Client: The target is acyl carrier protein from Gemella: MTVLDELKEIIIRHTGVEAETITLDARFNEDLSADSIEIAEIVMDIEEKYDFEFSDEDATKIKKISDLVEYVEKSL

The starting nanobody, numbered sequentially along its chain, is: QVQLVESGGGLVQAGGSLRLSCAASGRISGLKMMGWYRQAPGKQRELVAAILHLGYTVYGDFVKGRFTISRGNAKNTVYLQMNSLSVEDTAVYYCAAGYRLSRSIRTGDFDNLDYWGQGTQVTVSS

Co-folded model of the target and the binder:
């Protein structure tokens, strides 16, 4: 499974969106309707899954799926 | 145990501003949210603002940009800057904190939030 595939599972669990809407250019708020609570939950599950921590600075830069995928790939 | 102490409430004229503070002490490691709820007489408690894991924020719909939540440098204190106050903002304001994130943050469910302060009165006169 790719990093994107693994993130899709986490994102669907917290947002309930269809898998087809989770594209690299999709924006969490504008395209997936994820609010700050859902984004914080997604980030927490990612930290646990991959055993690393986002910095506060980096977390605020996450706006779209590719931002998240790129961050996770660099942290592995 | 976590203890939450609110301060900064009081009487203010409509259009005015207040800044509320909430200081947390005790076992504060691992808290995932701190925030503010309010309750007017005869109404259900409602979310005003919360600051979450990694600094994400959420506001109640009625805030409409008038209030700002922030966290102090030591992360054991949160502030609520309230601007453009109206008589509808009159309520007791409660600080709350929890170890879990869930949709219950928006509803203020006692069973899902672990700690509450005693409340501070905000009264807005016309």
């Amino acid at each position: 499974m790719t990093v994107l595939d693994e993130l899709k599972e986490i994102i669907i669990r917290h947002t309930g969106v269809e898998a087809e809407t989770i594209t690299l250019d999709a924006r969490f708020n504008e395209d997936l309707s994820a609010d700050s609570i859902e984004i914080a939950e997604i980030v927490m599950d990612i930290e646990e899954k991959y055993d690393f921590e986002f910095s506060d600075e980096d977390a605020t830069k996450i706006k779209k799926i590719s931002d998240l995928v790129e961050y996770v790939e660099k942290s592995l | 145990q976590v203890q939450l102490v609110e301060s900064g409430g009081g009487l203010v004229q409509a259009g005015g501003s207040l800044r509320l503070s909430c200081a947390a002490s005790g076992r504060i490691s691992g808290l995932k949210m701190m925030g503010w709820y309010r309750q007017a007489p005869g109404k259900q408690r409602e979310l005003v603002a919360a600051i979450l894991h990694l600094g994400y924020t959420v506001y109640g719909d009625f805030v409409k940009g008038r209030f700002t939540i922030s966290r102090g440098n030591a992360k054991n204190t949160v502030y609520l800057q309230m601007n453009s106050l109206s008589v509808e903002d009159t309520a007791v304001y409660y600080c709350a904190a929890g170890y879990r994130l869930s949709r219950s943050i928006r509803t203020g469910d006692f069973d899902n939030l672990d700690y509450w302060g005693q409340g501070t009165q905000v009264t807005v006169s016309s």

Consultant: All structures and binding effects here are computed predictions, not laboratory measurements.

Client: Give me a call on the binder mutations p.Leu54Gly, p.Tyr56Met, p.Leu101Ile and p.Ser102Tyr together: keep, cut, or indifferent?

Consultant: Cut; predicted binding worsens. In the starting binder, Leu54 rests against target Phe54, Asp56 and Ala59, Tyr56 against target Ile39, Ala40 and Ala59, and Leu101 against target Ala40, Glu41 and Met44. The variant has no reliable placement. Lost nonpolar packing is a plausible cause, though no single mutation can be blamed. The start remains the incumbent, our best design so far.

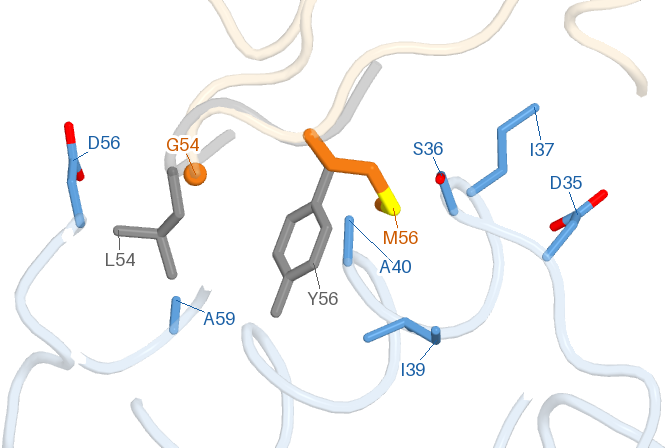
Mutations p.Tyr56Met and p.Leu54Gly are overlaid on the earlier pose near target Ile39, Ala40, Asp56 and Ala59, with old side chains gray, new ones orange and target residues blue. Each close-up shows one of several predicted models, with close polar atoms joined by dashes; some don't hold up in repeat predictions, and the text doesn't count them.

Client: Does combining p.Leu54Ile, p.Tyr56Phe, p.Leu101Trp and p.Ser102Phe compromise binding relative to the incumbent?

Consultant: Yes, it compromises modelled binding. The same positions change, including Ser102, which only grazes target Ile37 and Glu41, and the new contacts are uncertain. All the replacements are hydrophobic, which suggests that greasiness cannot substitute for shape.

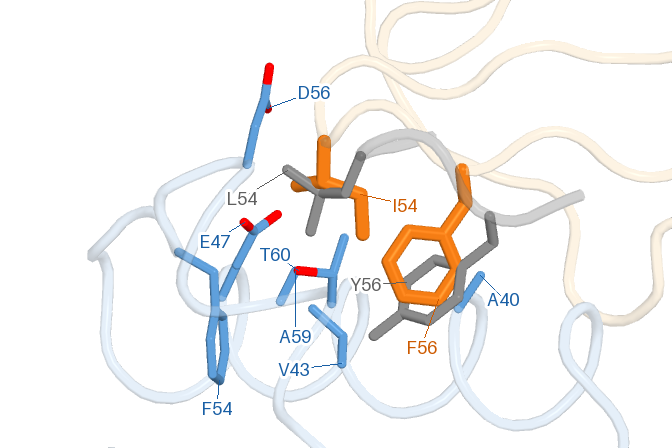
Mutations p.Tyr56Phe and p.Leu54Ile appear with target Ala40, Val43, Phe54 and Ala59.

Client: Classify the effect of p.Lys32Asp, p.Ile105Arg and p.Arg106Gln on affinity: enhancing, neutral, or detrimental?

Consultant: Detrimental, by prediction. The incumbent's Lys32 lies against target Met44, its Ile105 and Arg106 meet target Ile37, and Arg106 forms a salt bridge with target Asp35. No dependable pose emerges afterward. Removing that charge pair and putting a charge beside Ile37 could both contribute.

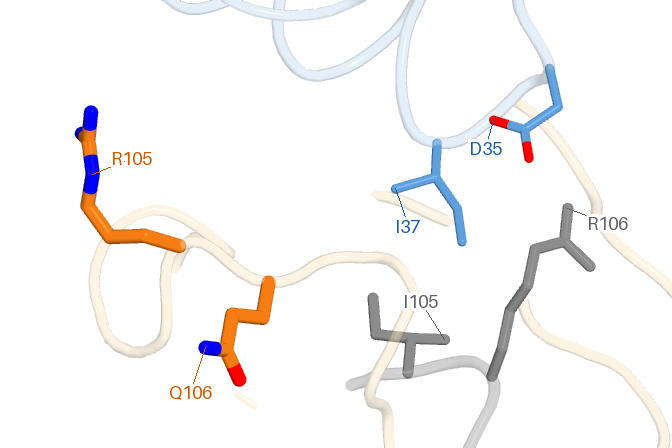
Mutations p.Ile105Arg and p.Arg106Gln are overlaid on the earlier pose beside target Asp35 and Ile37.

Client: Your call on p.His53Tyr: keep, cut, or indifferent?

Consultant: Keep; predicted binding improves. In the binder's CDR2 loop, His53 touches target Met44 and hydrogen-bonds to target Glu47. Tyrosine preserves both interactions and also packs against Glu47, probably because its larger ring covers more surface while still offering a polar tip. This becomes the incumbent.

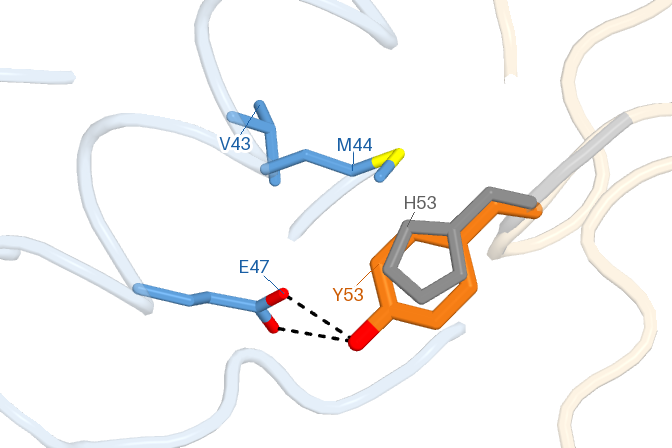
Mutation p.His53Tyr appears with target Val43, Met44 and Glu47.

Client: Does p.Thr57Tyr compromise binding relative to the incumbent?

Consultant: Yes, it is predicted to. Binder Thr57 hydrogen-bonds to target Ser36 through its backbone, which tyrosine could in principle also do. The variant cannot be placed with confidence, and the contacts do not explain why.

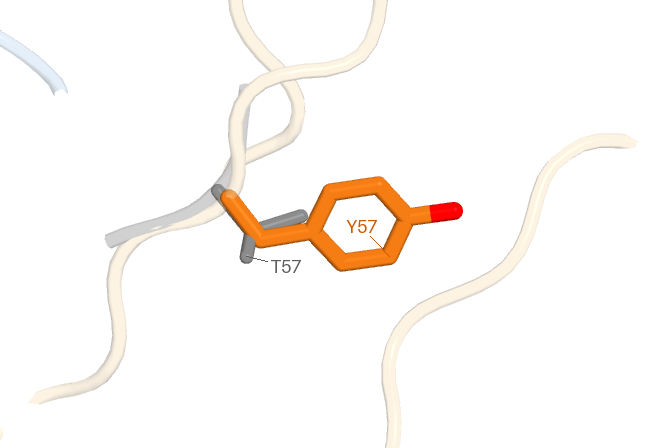
Mutation p.Thr57Tyr is shown, with no target residue close enough to draw.

Client: How would you classify p.Tyr53Phe, p.Leu54Gln, p.Leu101Asn and p.Ser102Thr together?

Consultant: Strongly detrimental to computed affinity. Phenylalanine lacks the hydroxyl for bonding to target Glu47, while polar amides replace the leucines that cover target Phe54, Ala59, Ala40 and Met44. Either loss could matter, but there is no trustworthy new pose, and the causes cannot be separated.

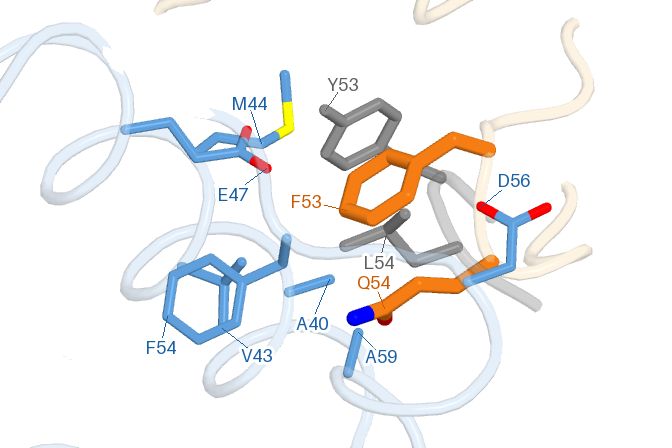
Mutations p.Leu54Gln and p.Tyr53Phe appear with target Met44, Glu47, Phe54 and Ala59.

Client: Keep, cut, or indifferent on p.Tyr56Phe alone?

Consultant: Keep; modelled binding improves. Binder Tyr56 sits among target Ser36, Ile39, Ala40 and Ala59, hydrogen-bonding to the Ala59 backbone. Phenylalanine gives up that bond, retains the packing and reaches target Thr60. Elsewhere, binder Leu101 picks up target Glu41, and binder Arg106 gains a salt bridge to target Glu38. This largely nonpolar site seems to value the ring above the hydroxyl. Phe56 joins the incumbent despite appearing earlier in a losing group, so a group's result can hide a useful mutation.

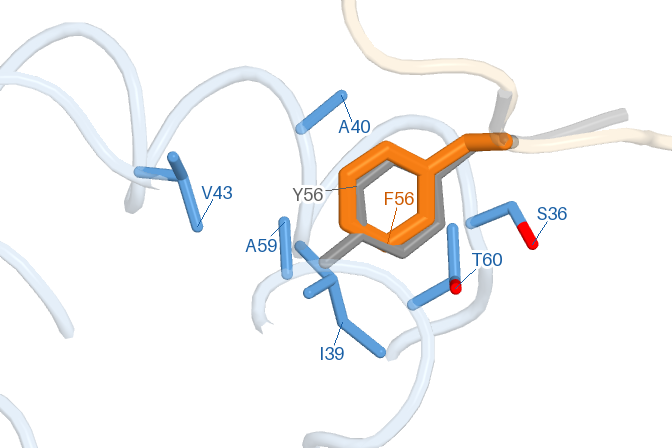
Mutation p.Tyr56Phe appears with target Ser36, Ile39, Ala40, Ala59 and Thr60.

Client: Does p.Phe56Pro compromise binding relative to that design?

Consultant: Yes, severely, in the prediction. The ring lying against target Ile39, Ala40 and Ala59 disappears, and the binder finds no convincing position. Proline is probably too short to fill that space, and its constrained backbone may distort CDR2.

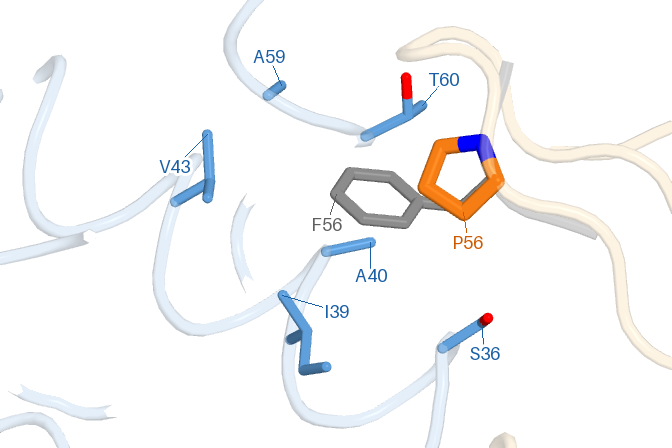
Mutation p.Phe56Pro is overlaid on the earlier pose near target Ile39, Ala40, Val43 and Ala59.

Client: Classify p.Tyr53Leu: enhancing, neutral, or detrimental?

Consultant: Highly detrimental to predicted affinity. Binder Tyr53 both covers target Met44 and bonds to target Glu47. Leucine, whose placement is unresolved, offers neither a flat ring nor a polar tip, so hydrophobic bulk alone appears insufficient.

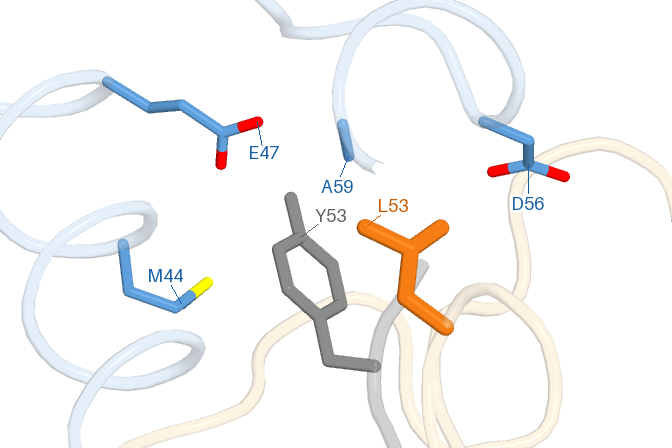
Mutation p.Tyr53Leu appears with target Met44, Glu47, Asp56 and Ala59.

Client: Give me a call on p.Ile28Thr.

Consultant: Indifferent; expected binding is about flat. Neither residue at this CDR1 position holds a steady target contact. The bridge from binder Arg106 to target Glu38 drops out, suggesting that it is dispensable here. The incumbent retains Ile28.

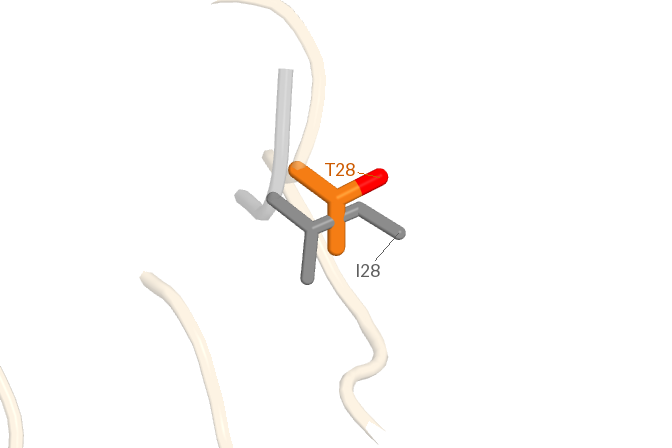
Mutation p.Ile28Thr is shown, with no target residue within drawing distance.

Client: Does p.Tyr53Asn compromise binding?

Consultant: Yes, computed binding falls sharply. Asparagine can form hydrogen bonds, but it likely lacks tyrosine's reach toward target Glu47 and its broad face against target Met44. Its own contacts remain uncertain.

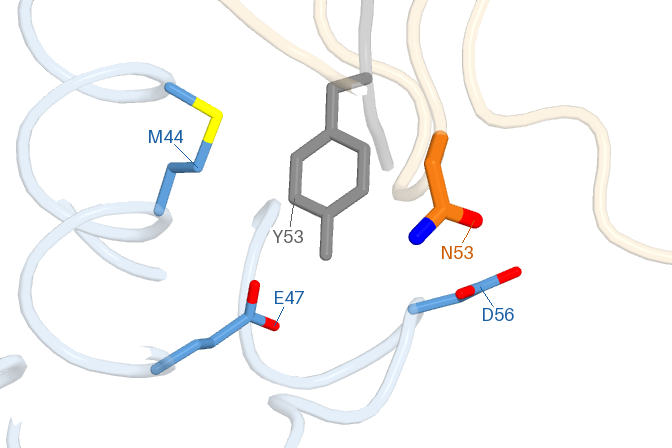
Mutation p.Tyr53Asn appears with target Met44, Glu47 and Asp56.

Client: Classify the combination of p.Tyr53Val, p.Gly55Ile, p.Ile105Met and p.Arg106Tyr.

Consultant: Very detrimental, as modelled. The binder gives up the Tyr53 ring and the Arg106 charge that pairs with target Asp35 and Glu38. It also alters the Ile105 side chain against target Ile37 and adds bulk at Gly55, which skims target Thr60. Any of these might hurt, and no clear pose distinguishes them.

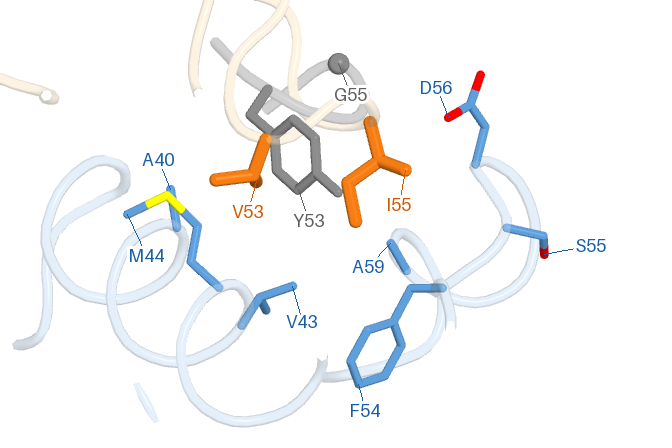
Mutations p.Tyr53Val and p.Gly55Ile appear with target Val43, Met44, Phe54 and Ala59.

Client: Keep, cut, or indifferent on p.Met34Ile, p.Thr57Leu, p.Val58Tyr and p.Ser104Ala?

Consultant: Keep; predicted binding improves. Binder Val58 meets target Ile37, whereas Tyr58 extends over target Asp35 as well. Leu57 preserves the backbone bond to target Ser36, although binder Phe56 loses touch with that serine. Binder positions 34 and 104 make no lasting contact before or after. The wider coverage by Tyr58 is a plausible explanation, but no design isolates it. All four mutations enter the incumbent.

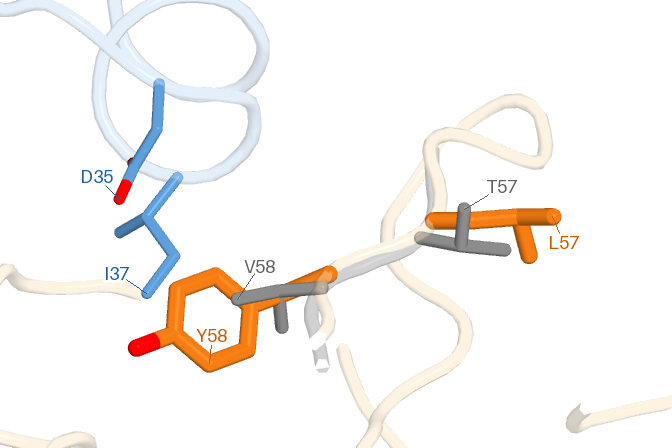
Mutations p.Val58Tyr and p.Thr57Leu appear with target Asp35 and Ile37.

Client: Does p.Tyr53Met compromise binding relative to this incumbent?

Consultant: Yes, by a wide predicted margin. Methionine is long, but it is flexible and cannot donate tyrosine's hydrogen bond to target Glu47. No settled arrangement replaces the old one over target Met44, so length alone also seems inadequate.

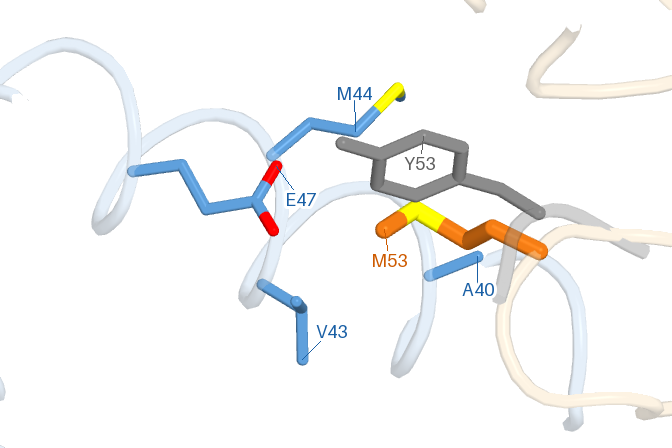
Mutation p.Tyr53Met appears with target Ala40, Val43, Met44 and Glu47.

Client: Are p.Gly55Ser, p.Phe56Trp, p.Tyr58Asn and p.Ser102Ala together enhancing, neutral, or detrimental?

Consultant: Strongly detrimental to expected affinity. Binder Phe56 now nestles among target Ile39, Ala40, Val43, Ala59 and Thr60. Tryptophan may be too large there, and Asn58 may surrender the coverage of target Asp35 and Ile37. With grouped mutations and an unreliable pose, both ideas stay tentative.

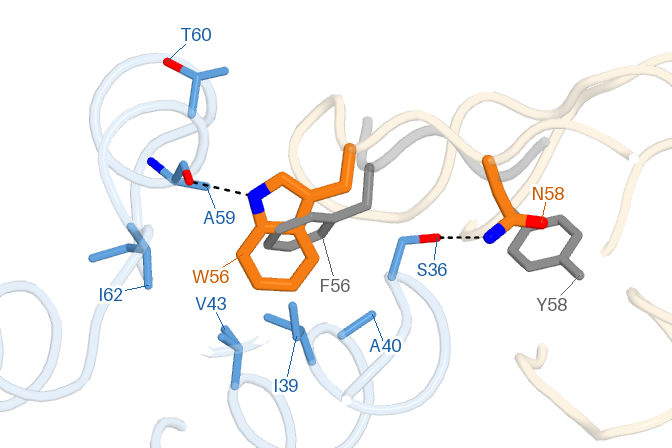
Mutations p.Phe56Trp and p.Tyr58Asn appear with target Ser36, Ile39, Val43, Ala59 and Ile62.

Client: What is your call on p.Ser102Tyr alone?

Consultant: Cut; modelled binding worsens greatly. Serine and tyrosine at this CDR3 position both merely brush target Ile37 and Glu41, so the contacts leave the drop unexplained. A lightly engaged position is not necessarily free to change.

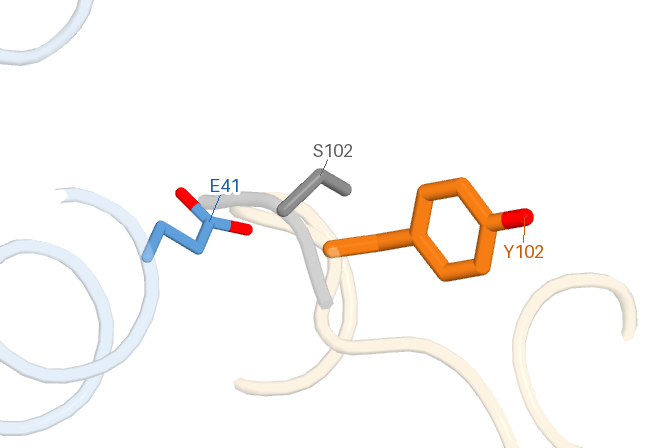
Mutation p.Ser102Tyr appears beside target Glu41.

Client: Does p.Tyr53Gly compromise binding?

Consultant: Yes, heavily, according to the prediction. Glycine retains none of tyrosine's steady contacts with target Met44 and Glu47, and neighbouring binder Leu54 loses target Asp56. The ring may therefore help seat the adjoining loop too.

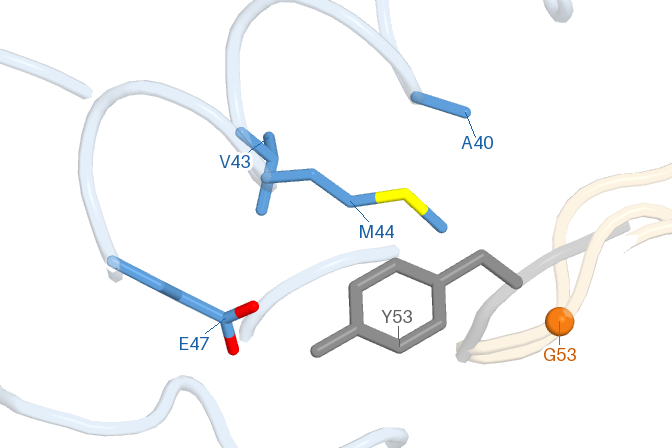
Mutation p.Tyr53Gly appears with target Ala40, Val43, Met44 and Glu47.

Client: Classify p.Arg100Glu, p.Arg103Gly and p.Phe110Glu together.

Consultant: Enhancing, by prediction. Binder Arg103 only skirts target His14, Ile37, Glu38 and Glu41, and Gly103 still grazes Ile37 and Glu41. Binder positions 100 and 110 have no stable contact either way. The contacts do not explain the gain, and neither does simple charge attraction, since CDR3 becomes more negative against an acidic target. All three mutations carry forward.

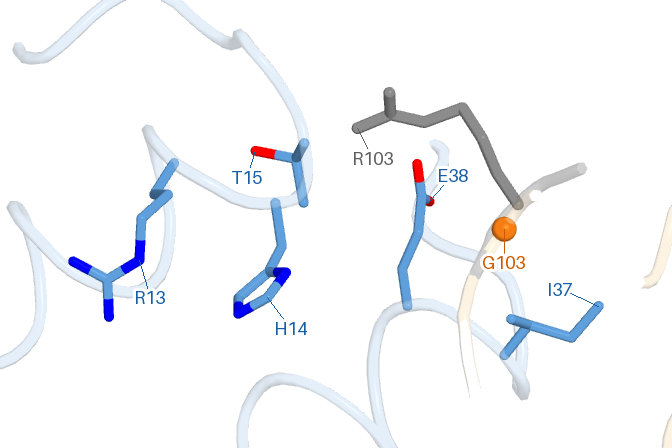
Mutation p.Arg103Gly appears with target Arg13, His14, Ile37 and Glu38.

Client: Keep, cut, or indifferent on p.Phe56Val?

Consultant: Cut; computed binding is much weaker. Binder Phe56 reaches target Ile39, Ala40, Val43 and Ala59, whereas valine meets only target Ser36. Binder Leu101 gains contact with target Ala40, but that apparently cannot compensate for vacating the nonpolar site.

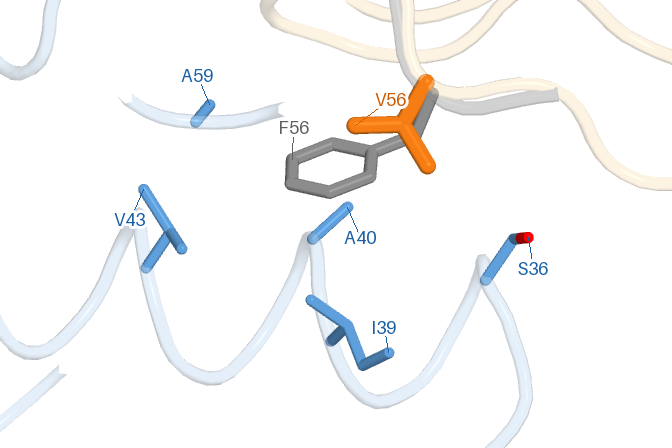
Mutation p.Phe56Val appears with target Ser36, Ile39, Ala40, Val43 and Ala59.

Client: Which design comes out best overall?

Consultant: The one carrying p.Met34Ile, p.His53Tyr, p.Tyr56Phe, p.Thr57Leu, p.Val58Tyr, p.Arg100Glu, p.Arg103Gly, p.Ser104Ala and p.Phe110Glu. Its predicted binding is far better than the start's, with moderate confidence in the modelled interface.

Its sequence is: QVQLVESGGGLVQAGGSLRLSCAASGRISGLKMIGWYRQAPGKQRELVAAILYLGFLYYGDFVKGRFTISRGNAKNTVYLQMNSLSVEDTAVYYCAAGYELSGAIRTGDEDNLDYWGQGTQVTVSS

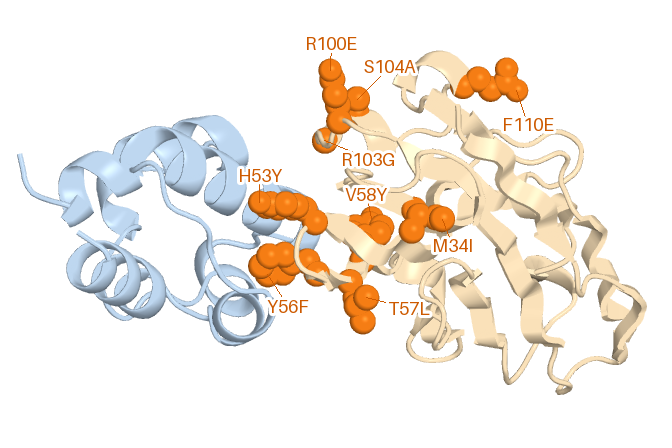
The whole final complex shows the target in pale blue and the binder in pale orange, with side chains that differ from the start as orange spheres.

Client: So what does this target want from a binder?

Consultant: The predictions favor aromatic CDR2 side chains against the target's helical surface. Binder position 53 does best with tyrosine, covering target Met44 and hydrogen-bonding to Glu47. Position 56 does best with phenylalanine, against target Ile39, Ala40, Val43 and Ala59. Single mutations support both preferences.

The rest of the favored interface is less firmly established. Binder Leu54 lies against target Asp56 and Ala59, Lys32 and Leu101 meet target Met44, and the backbone at 57 bonds to target Ser36. Binder Leu52, Tyr58, Ile105 and Arg106 surround target Ile37, with Arg106 supplying positive charge for target Asp35 and Glu38. That local pairing persists even as the binder sheds positive charge elsewhere.

The predictions disfavor small or nonaromatic replacements at binder positions 53 and 56, tyrosine at 57 or 102, and the combinations that replace Leu54 with Leu101 also changed, or Ile105 and Arg106 together.